Engineer: What stands out at this site is an arginine: a positive charge in a loop of the target, just after a strand. The target is AhpF, from Bacteria, and the sequence may be one domain of it. The binder is a minibinder of 66 residues.

Target sequence: MIQIDVPGFGELRLSHLVMDYNGTMACDGRLIDGVEALVRKVAQDLEVHVVTADTFGRVAQAVEGLPVSLHILGRKAQDLAKKEYVTTLGTSAVVSMGNGRNDGPMLKASRLGIALVQDEGASVTTLVSADIVCKEISHALALLLNPERLVATLRT

Starting binder sequence: QLTKEEAKEEFEEEIEEISKNHEVERIEEKESDDFITFLIYAVSPNGKPITISIIFLKKKSKKKKN

Here is the predicted structure of the unmutated complex.
């Protein structure tokens, strides 16, 4: 669990990290360098979930051996499916990460939403739905490893 | 959003893909108000266990007043 008080934003009591795969953890279907090591560190404190609309074959191979739960979404209404999944975990305990348009509802519903603007780009509606924007997945994961950065970014 | 029959068809396609390179040991079906979920317990090609969720958002029933 990550537990920290952020003046003006409230107390964070995070138990779950939910990440999209393509454009967030991966570029061109390949896991971004350094993500494995950071995910292993984050997984010591949070349950890590990977949600994806991509096919099993591409994603399962890339995350093989990582301490993550893999969740493959059906073809329809994927934005709502991601949001409802976070809701089943308890939105107050979730930090989520995404870049695509179908990540927006998930980021907005989560206690902490982090949008990634990397080589695959990001949807503007998803950026607007987030609390924080990061240019690298490594920086986003590092916020969870260094919670004082969350305080400095979000406090009033 | 899917009917249960549509979700079963998509699930059968996904389980066929998983089975090409993974040994499926157990499948559990769970249903909630919002989801139909298939939990797949499998062994990857390198012999490591993997758990996969396949999640379908259910088709909503009739809209209720109030």
């Amino acid at each position: 669990m990550i537990q920290i008080d952020v003046p003006g934003f409230g107390e964070l009591r995070l138990s779950h990290l939910v990440m999209d795969y393509n454009g967030t953890m991966a570029c061109d279907g390949r896991l971004i360098d350094g993500v494995e090591a950071l995910v292993r560190k984050v997984a010591q404190d949070l349950e890590v979930h990977v949600v994806t609309a991509d096919t099993f074959g591409r994603v399962a191979q890339a995350v093989e051996g990582l301490p993550v739960s893999l969740h493959i979404l059906g073809r329809k209404a994927q934005d709502l499916a991601k949001k409802e999944y976070v809701t089943t975990l308890g939105t107050s305990a979730v930090v989520s990460m995404g870049n695509g348009r179908n990540d927006g509802p998930m980021l907005k519903a989560s206690r902490l939403g982090i949008a990634l603007v990397q080589d695959e780009g990001a949807s503007v509606t998803t950026l607007v739905s987030a609390d924080i924007v990061c240019k690298e997945i490594s920086h986003a994961l590092a916020l969870l490893l260094n919670p004082e950065r969350l305080v400095a970014t979000l406090r009033t | 959003q899917l009917t249960k029959e549509e979700a079963k068809e998509e699930f059968e396609e996904e389980i066929e893909e998983i089975s090409k390179n993974h040994e499926v040991e157990r499948i559990e079906e769970k249903e909630s108000d919002d989801f139909i979920t298939f939990l797949i317990y499998a062994v990857s090609p390198n012999g490591k266990p993997i758990t996969i969720s396949i999640i379908f958002l259910k088709k909503k029933s009739k809209k209720k007043k109030n």

Analyst: That arginine is target Arg75. In the starting design it meets two acids from the binder's first helix: Glu10 hydrogen-bonds to its backbone and packs against it, and Glu13 forms a salt bridge with it. Beside it, the binder's third strand pairs with the target strand that runs from Leu70 to Leu73. Target Phe56 offers a greasy aromatic surface, while target Glu64 and Glu84 bring negative charge. One caution covers everything here: the structures and the binding effects are all computed, and none has been measured.

Engineer: The starting design is the first baseline, then. Take p.Ile55Ser, in the third strand. The isoleucine packs against target His71 and Tyr85, and its backbone bonds to target Ile72 and Gly74. What does a small polar residue do there?

Analyst: The change is computed to be about neutral, so the baseline stays as it is. Ser55 keeps the backbone bonds and gains a hydrogen bond to His71, but the binder shifts. Leu2 loses target Lys76 and Glu10 loses Arg75, while Ser32 bonds to target Glu84, and Asp34 and Phe35 reach target Leu80. Perhaps the new polar contacts offset the lost greasy ones, though the shift makes that hard to isolate.

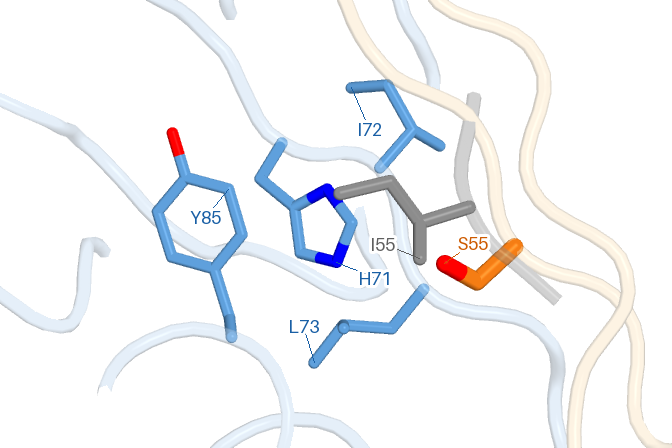
Close-up of p.Ile55Ser with target His71, Ile72, Leu73 and Tyr85; the old side chain is gray, the new one orange and the target's residues blue. In every panel, a dashed line is a polar contact in that particular model; the text counts only contacts that most of the models share.

Engineer: Now the first helix. p.Glu10Lys replaces the acid that hydrogen-bonds to the backbone of target Arg75 and packs against that residue. What follows from reversing the charge?

Analyst: It is predicted to impair binding, and the variant is dropped. The model settles on no reliable arrangement, so there are no new contacts to compare. A likely reason is repulsion, since lysine and Arg75 are both positive.

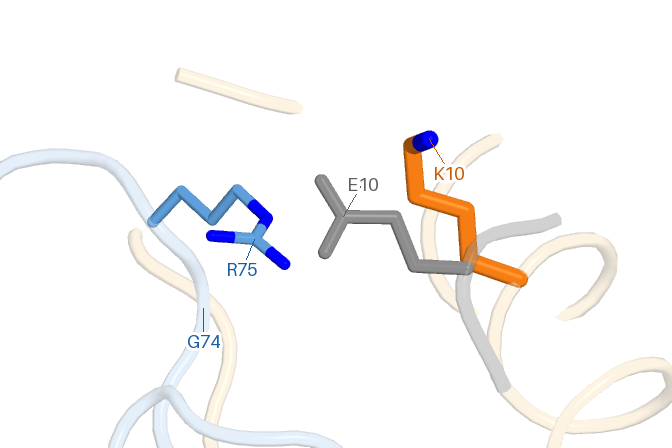
Close-up of p.Glu10Lys with target Gly74 and Arg75.

Engineer: And p.Glu10Leu, at the same position and against the same baseline? This one removes the charge and puts a greasy side chain beside Arg75.

Analyst: This change is also computed to be unfavorable, and the baseline holds. Again no dependable pose emerges. Leucine cannot offer the arginine a negative partner, which probably matters here.

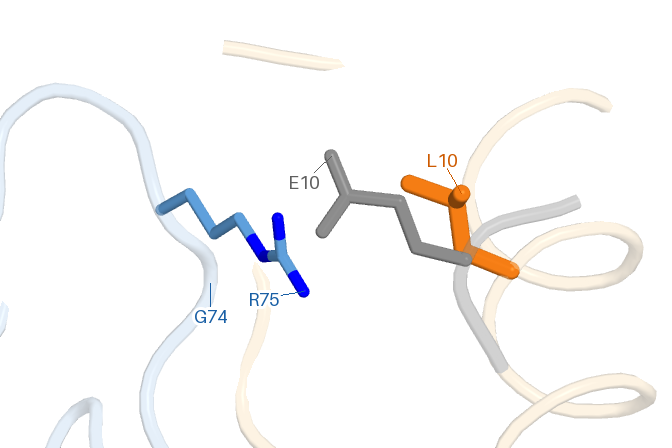
Close-up of p.Glu10Leu with target Gly74 and Arg75.

Engineer: Consider p.His22Ile, in the loop after the first helix. The histidine packs against target Phe56. Isoleucine is greasier, but it has no ring.

Analyst: The variant is predicted to impair binding and is not kept. The prediction gives no trustworthy placement for Ile22. One inference is that the aromatic ring matters more beside Phe56 than greasiness alone.

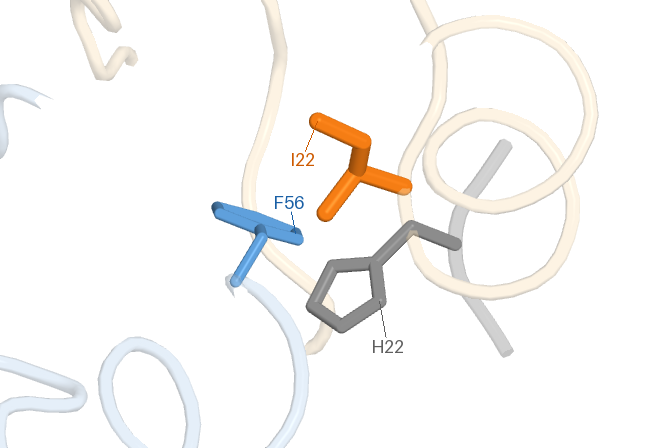
Close-up of p.His22Ile with target Phe56.

Engineer: In the third strand, p.Ser53Thr keeps a hydroxyl and adds a methyl group. The serine's backbone pairs with target Leu70 and Ile72, and the residue also hydrogen-bonds to target His71 and packs against it. Does the extra methyl matter?

Analyst: Strongly, by this calculation: the change is computed to be highly unfavorable, and Ser53 stays. The model no longer finds a confident position for the binder. Since threonine keeps the hydroxyl, its added bulk is the likelier problem.

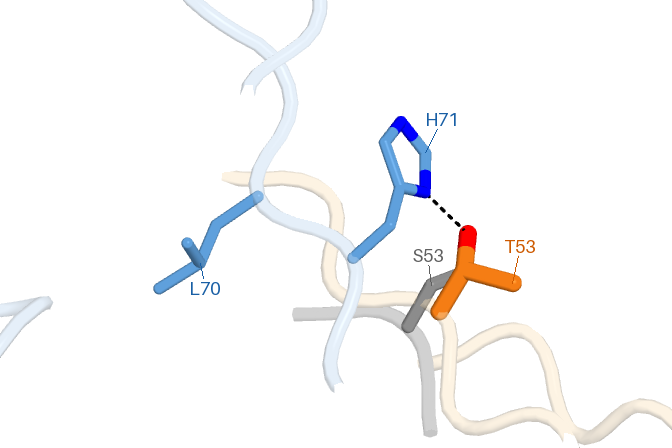
Close-up of p.Ser53Thr with target Leu70 and His71.

Engineer: Back to the first helix for p.Glu10Ala. It trims away the side chain that bonds to the backbone of Arg75, without adding charge or bulk.

Analyst: That too is predicted to impair binding, so glutamate remains. No reliable pose is available for comparison. Alanine has neither the acid's charge nor its hydrogen-bonding group, and losing them is a plausible cause.

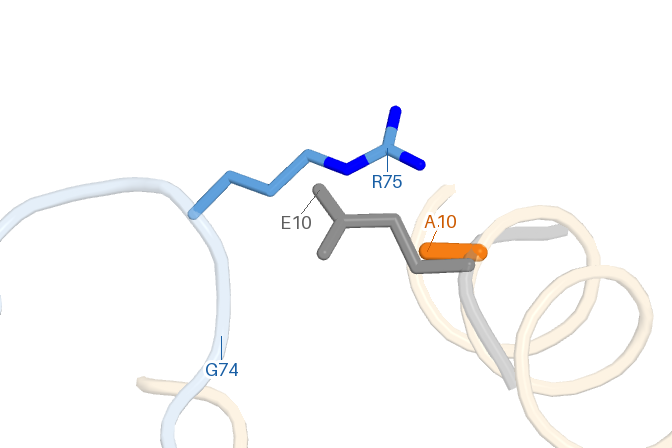
Close-up of p.Glu10Ala with target Gly74 and Arg75.

Engineer: Position 55 again, with p.Ile55Leu. The baseline isoleucine touches target His71 and Tyr85 and pairs through its backbone with Ile72 and Gly74. Leucine is the same size but branches differently.

Analyst: The change is computed to be favorable, and Leu55 is carried forward into a new baseline. The backbone bonds persist, and the side chain now packs against target Leu73 and Tyr85. Binder Phe35 also picks up target Ala81. Leucine's different shape probably suits this greasy patch better.

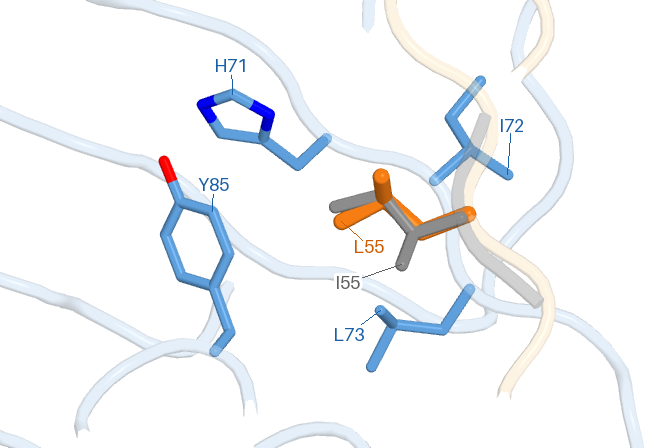
Close-up of p.Ile55Leu with target His71, Ile72, Leu73 and Tyr85.

Engineer: On that baseline, p.His22Tyr. The histidine in the loop still packs against target Phe56, and tyrosine swaps one ring for a larger one.

Analyst: Binding is predicted to improve, so Tyr22 joins Leu55 in the baseline. The listed contact is unchanged: Tyr22 packs against Phe56, as the histidine did. The larger aromatic surface may simply make more of it.

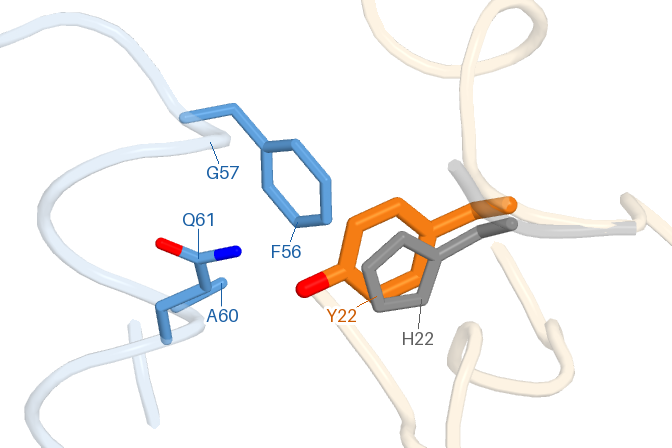
Close-up of p.His22Tyr with target Phe56, Gly57, Ala60 and Gln61.

Engineer: What about p.Ile15Leu, in the first helix? The isoleucine has no lasting contact with the target.

Analyst: It is computed to be neutral, and Ile15 stays. Leu15 makes no lasting contact either. Swapping one greasy residue for another of the same size, away from the target, would be expected to change little.

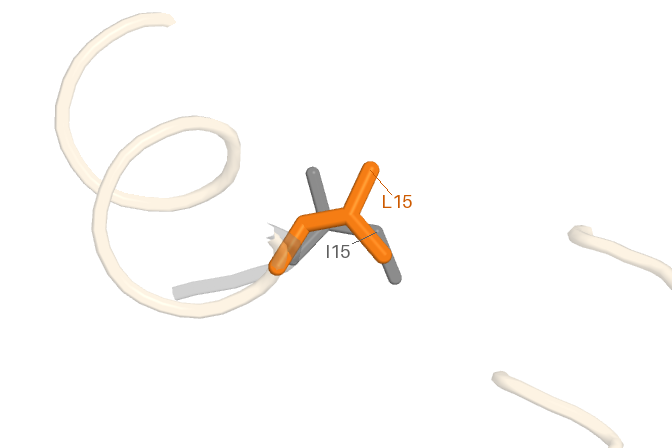
Close-up of p.Ile15Leu; no target residue is close enough to be drawn.

Engineer: p.Ile52Val, in the third strand, shortens a greasy side chain that packs against target Phe56. Does the smaller residue give up contact?

Analyst: No. The variant is predicted to improve binding, and Val52 enters the baseline. It packs against Phe56 and also against target Leu70 and Ile72. A slightly smaller side chain may fit more closely among these greasy neighbors.

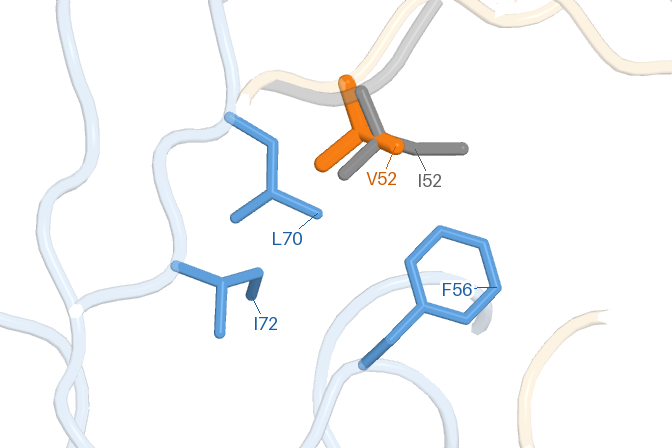
Close-up of p.Ile52Val with target Phe56, Leu70 and Ile72.

Engineer: Now p.Phe35Leu, in the second strand. The phenylalanine packs against target Ala81, Glu84, Tyr85 and Thr88, a broad contact for one side chain.

Analyst: Even so, the change is computed to be about neutral, and Phe35 stays. Leu35 keeps only Glu84. Elsewhere, Glu10 gains a salt bridge with target Arg75, and Asp34 packs against Glu84. Those gains may offset the smaller greasy surface, but the contacts cannot settle it.

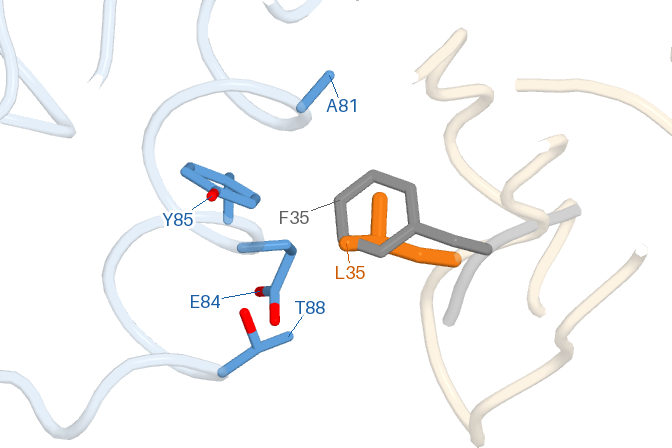
Close-up of p.Phe35Leu with target Ala81, Glu84, Tyr85 and Thr88.

Engineer: p.Ile50Arg brings a long, positive side chain to the start of the third strand, where the isoleucine packs against target Phe56.

Analyst: That is computed to be unfavorable, and Ile50 is retained. The binder takes up a different pose, with Arg50 against target Leu70 instead of Phe56. A charged group is probably a poor replacement for a greasy one on this surface.

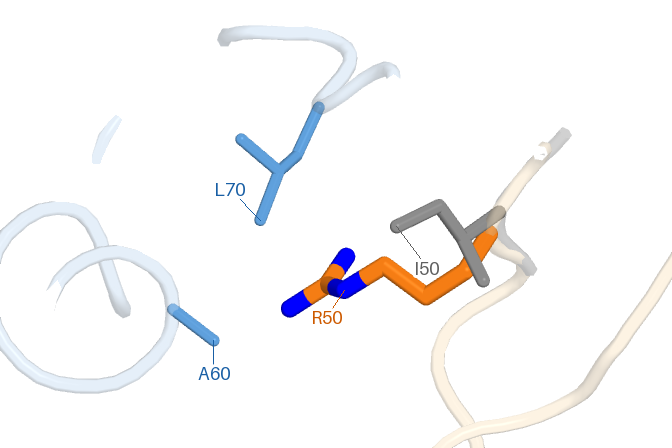
Close-up of p.Ile50Arg with target Ala60 and Leu70, the old binder laid onto the new pose.

Engineer: At the very start of the chain, p.Gln1Ile. The glutamine only grazes target Lys76, Ala77 and Leu80.

Analyst: The change is predicted to impair binding, and Gln1 stays. Ile1 still grazes Lys76 and Ala77, but not Leu80. So small a difference does not explain the result, and I leave the cause open.

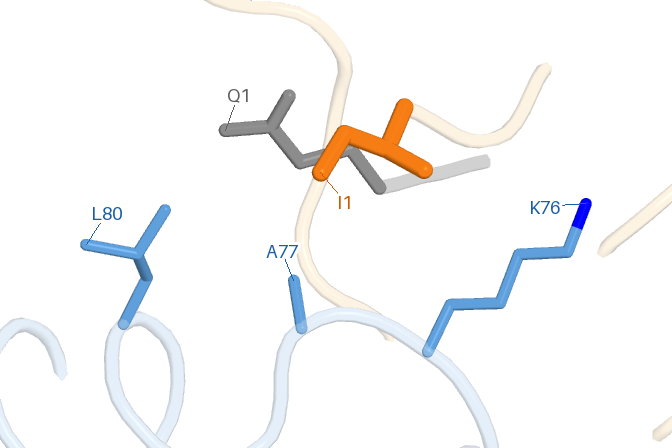
Close-up of p.Gln1Ile with target Lys76, Ala77 and Leu80.

Engineer: p.Phe56Ile is next, and the numbering needs care: this is the binder's Phe56, in its third strand, not the target's. It packs against target Gly74.

Analyst: The variant is predicted to impair binding strongly, and the binder keeps its Phe56. Ile56 has only a marginal contact with Gly74. Ser53 gains packing on target His71, but Glu14 loses a hydrogen bond to the backbone of the target's own Phe56. The missing aromatic surface is a reasonable suspect.

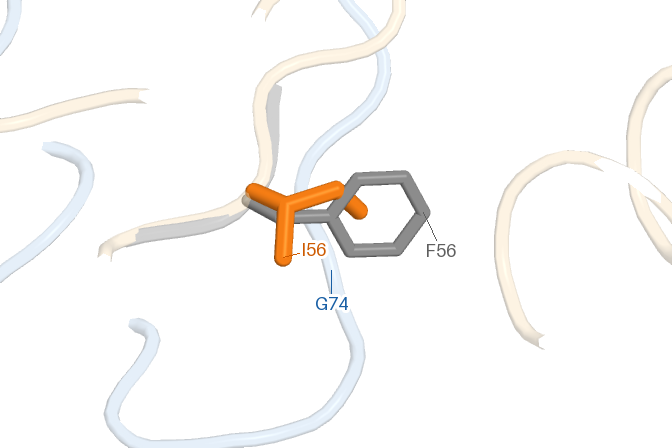
Close-up of p.Phe56Ile with target Gly74.

Engineer: Return to position 53 with p.Ser53His. In the current baseline the serine's backbone pairs with target Leu70 and Ile72, and the residue hydrogen-bonds to target His71. Histidine can still hydrogen-bond, but it is much larger.

Analyst: It is computed to be strongly unfavorable, so the serine remains. The pose is different: the backbone of residue 53 now pairs with Ile72 and Gly74. His53 does bond to His71, and it packs against His71 and Tyr85. Because these contacts look respectable on their own, the likelier trouble is the bulk, which the original arrangement may not accommodate.

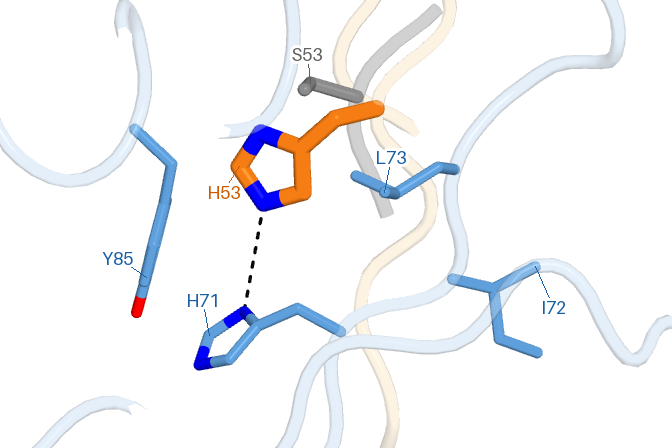
Close-up of p.Ser53His with target His71, Ile72, Leu73 and Tyr85, the old binder laid onto the new pose.

Engineer: One residue along, p.Ile54Phe. The isoleucine has just a glancing contact with target Ile72. Can a large aromatic ring find more to touch?

Analyst: It can. The change is computed to be favorable, and Phe54 is carried forward. It packs against target Phe56 and Ile72, although Glu14 loses its hydrogen bond to the backbone of target Phe56. The larger greasy surface probably outweighs that loss.

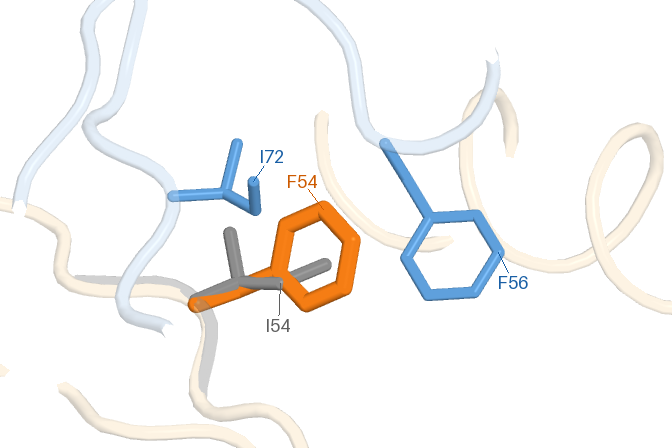
Close-up of p.Ile54Phe with target Phe56 and Ile72.

Engineer: And p.Leu55Phe, the same kind of enlargement at the neighboring position? The baseline leucine packs against target His71, Leu73 and Tyr85, and its backbone bonds to Ile72 and Gly74.

Analyst: Here it is predicted to impair binding strongly, and Leu55 stays. Phe55 keeps the backbone bonds and still packs against Leu73 and Tyr85, but not His71. Glu10 also loses its hydrogen bond to the backbone of Arg75. The ring may be too large for this spot.

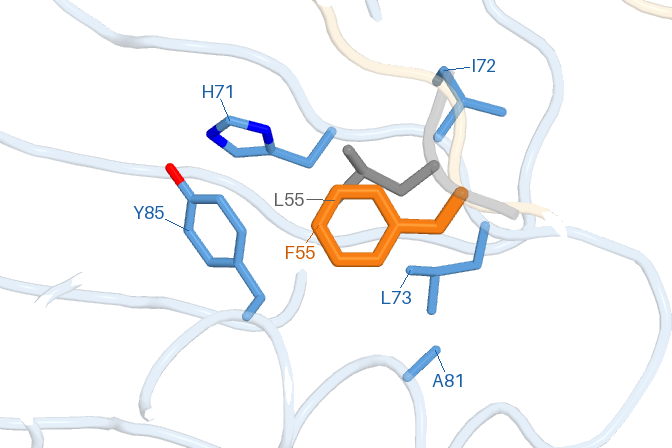
Close-up of p.Leu55Phe with target His71, Ile72, Leu73, Ala81 and Tyr85.

Engineer: In the second strand, p.Ser44Asp. The serine hydrogen-bonds to target Glu64, and the change puts an acid in its place.

Analyst: The variant is computed to be strongly unfavorable, and Ser44 is kept. Asp44 sits close to Glu64 with the same negative charge, and Asn46 loses its own hydrogen bond to Glu64. Repulsion between the two acids is the natural inference.

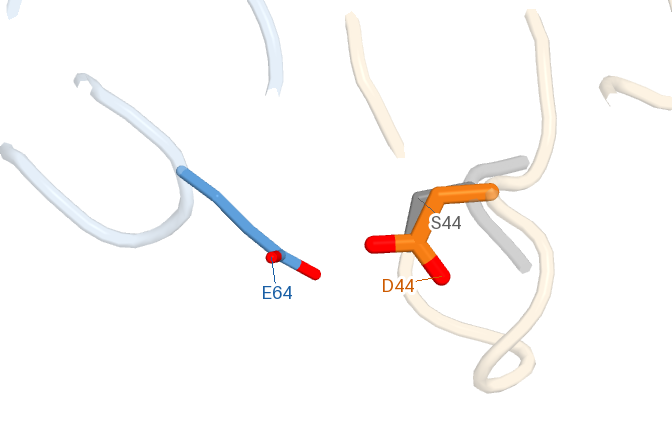
Close-up of p.Ser44Asp with target Glu64.

Engineer: Then p.Ser53Ala, which removes the hydroxyl and adds no bulk. The serine has its backbone bonds to Leu70 and Ile72 and its hydrogen bond to His71.

Analyst: Binding is predicted to be strongly impaired, and Ser53 stays. Ala53 keeps both backbone partners and packs against His71, and Val52 gains packing on target Ile72. What disappears is the hydrogen bond to His71, so that bond probably matters.

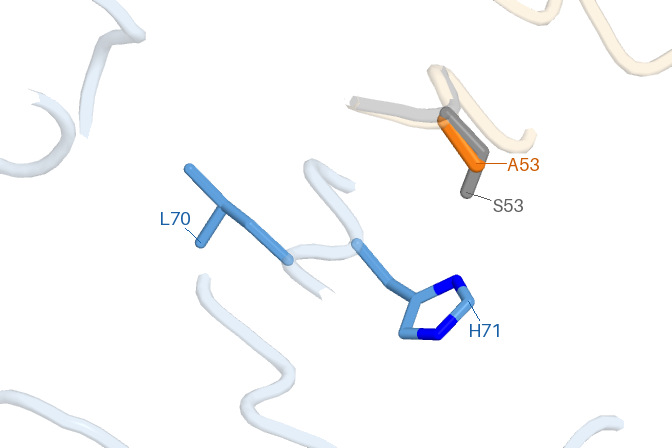
Close-up of p.Ser53Ala with target Leu70 and His71.

Engineer: Where does that leave the design?

Analyst: The best variant is the baseline with Phe54 in it. Relative to the start, it carries p.His22Tyr/p.Ile52Val/p.Ile54Phe/p.Ile55Leu, and together these are predicted to improve binding by a large margin. Each is computed to help when added to the baseline of its moment; none of the last three is tested alone on the starting design.

Final binder sequence: QLTKEEAKEEFEEEIEEISKNYEVERIEEKESDDFITFLIYAVSPNGKPITVSFLFLKKKSKKKKN

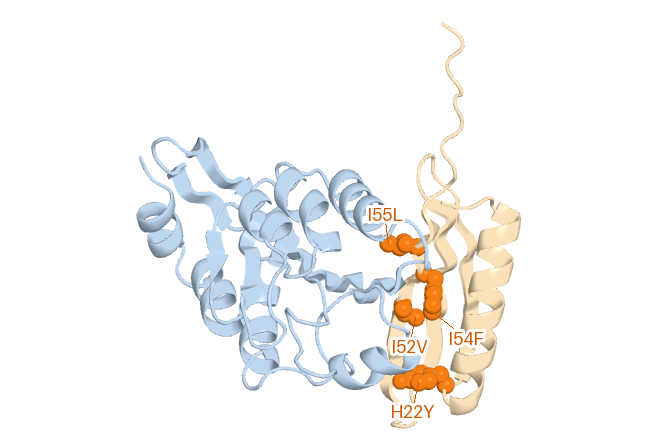
The whole final complex, target pale blue and binder pale orange, with the side chains that differ from the start as orange spheres.

Engineer: So what does this target want from a binder?

Analyst: The predictions favor an acid at position 10, facing target Arg75: lysine, leucine and alanine are all computed to be worse. Glu13 also forms a salt bridge there, but no variant tests it.

Around target Phe56, they favor greasy and aromatic side chains: tyrosine at 22, isoleucine rather than arginine at 50, valine at 52 and phenylalanine at 54.

Along the paired strand, size matters position by position. Serine is preferred at 53, where alanine loses a hydrogen bond and threonine and histidine add bulk. Leucine is preferred at 55 and phenylalanine at 56. Position 35 seems more tolerant, since leucine there is computed to be about neutral.

Near target Glu64, the predictions favor small, uncharged polar residues such as Ser44, and they warn against an added acid. By the same logic, binder Asp34, which still sits close to target Glu84 with like charge, is a possible weak point, though no change there is tried.

What to avoid, then, is losing the acid opposite Arg75, adding negative charge beside Glu64, putting charge on the greasy patch, and adding bulk at positions 53 or 55.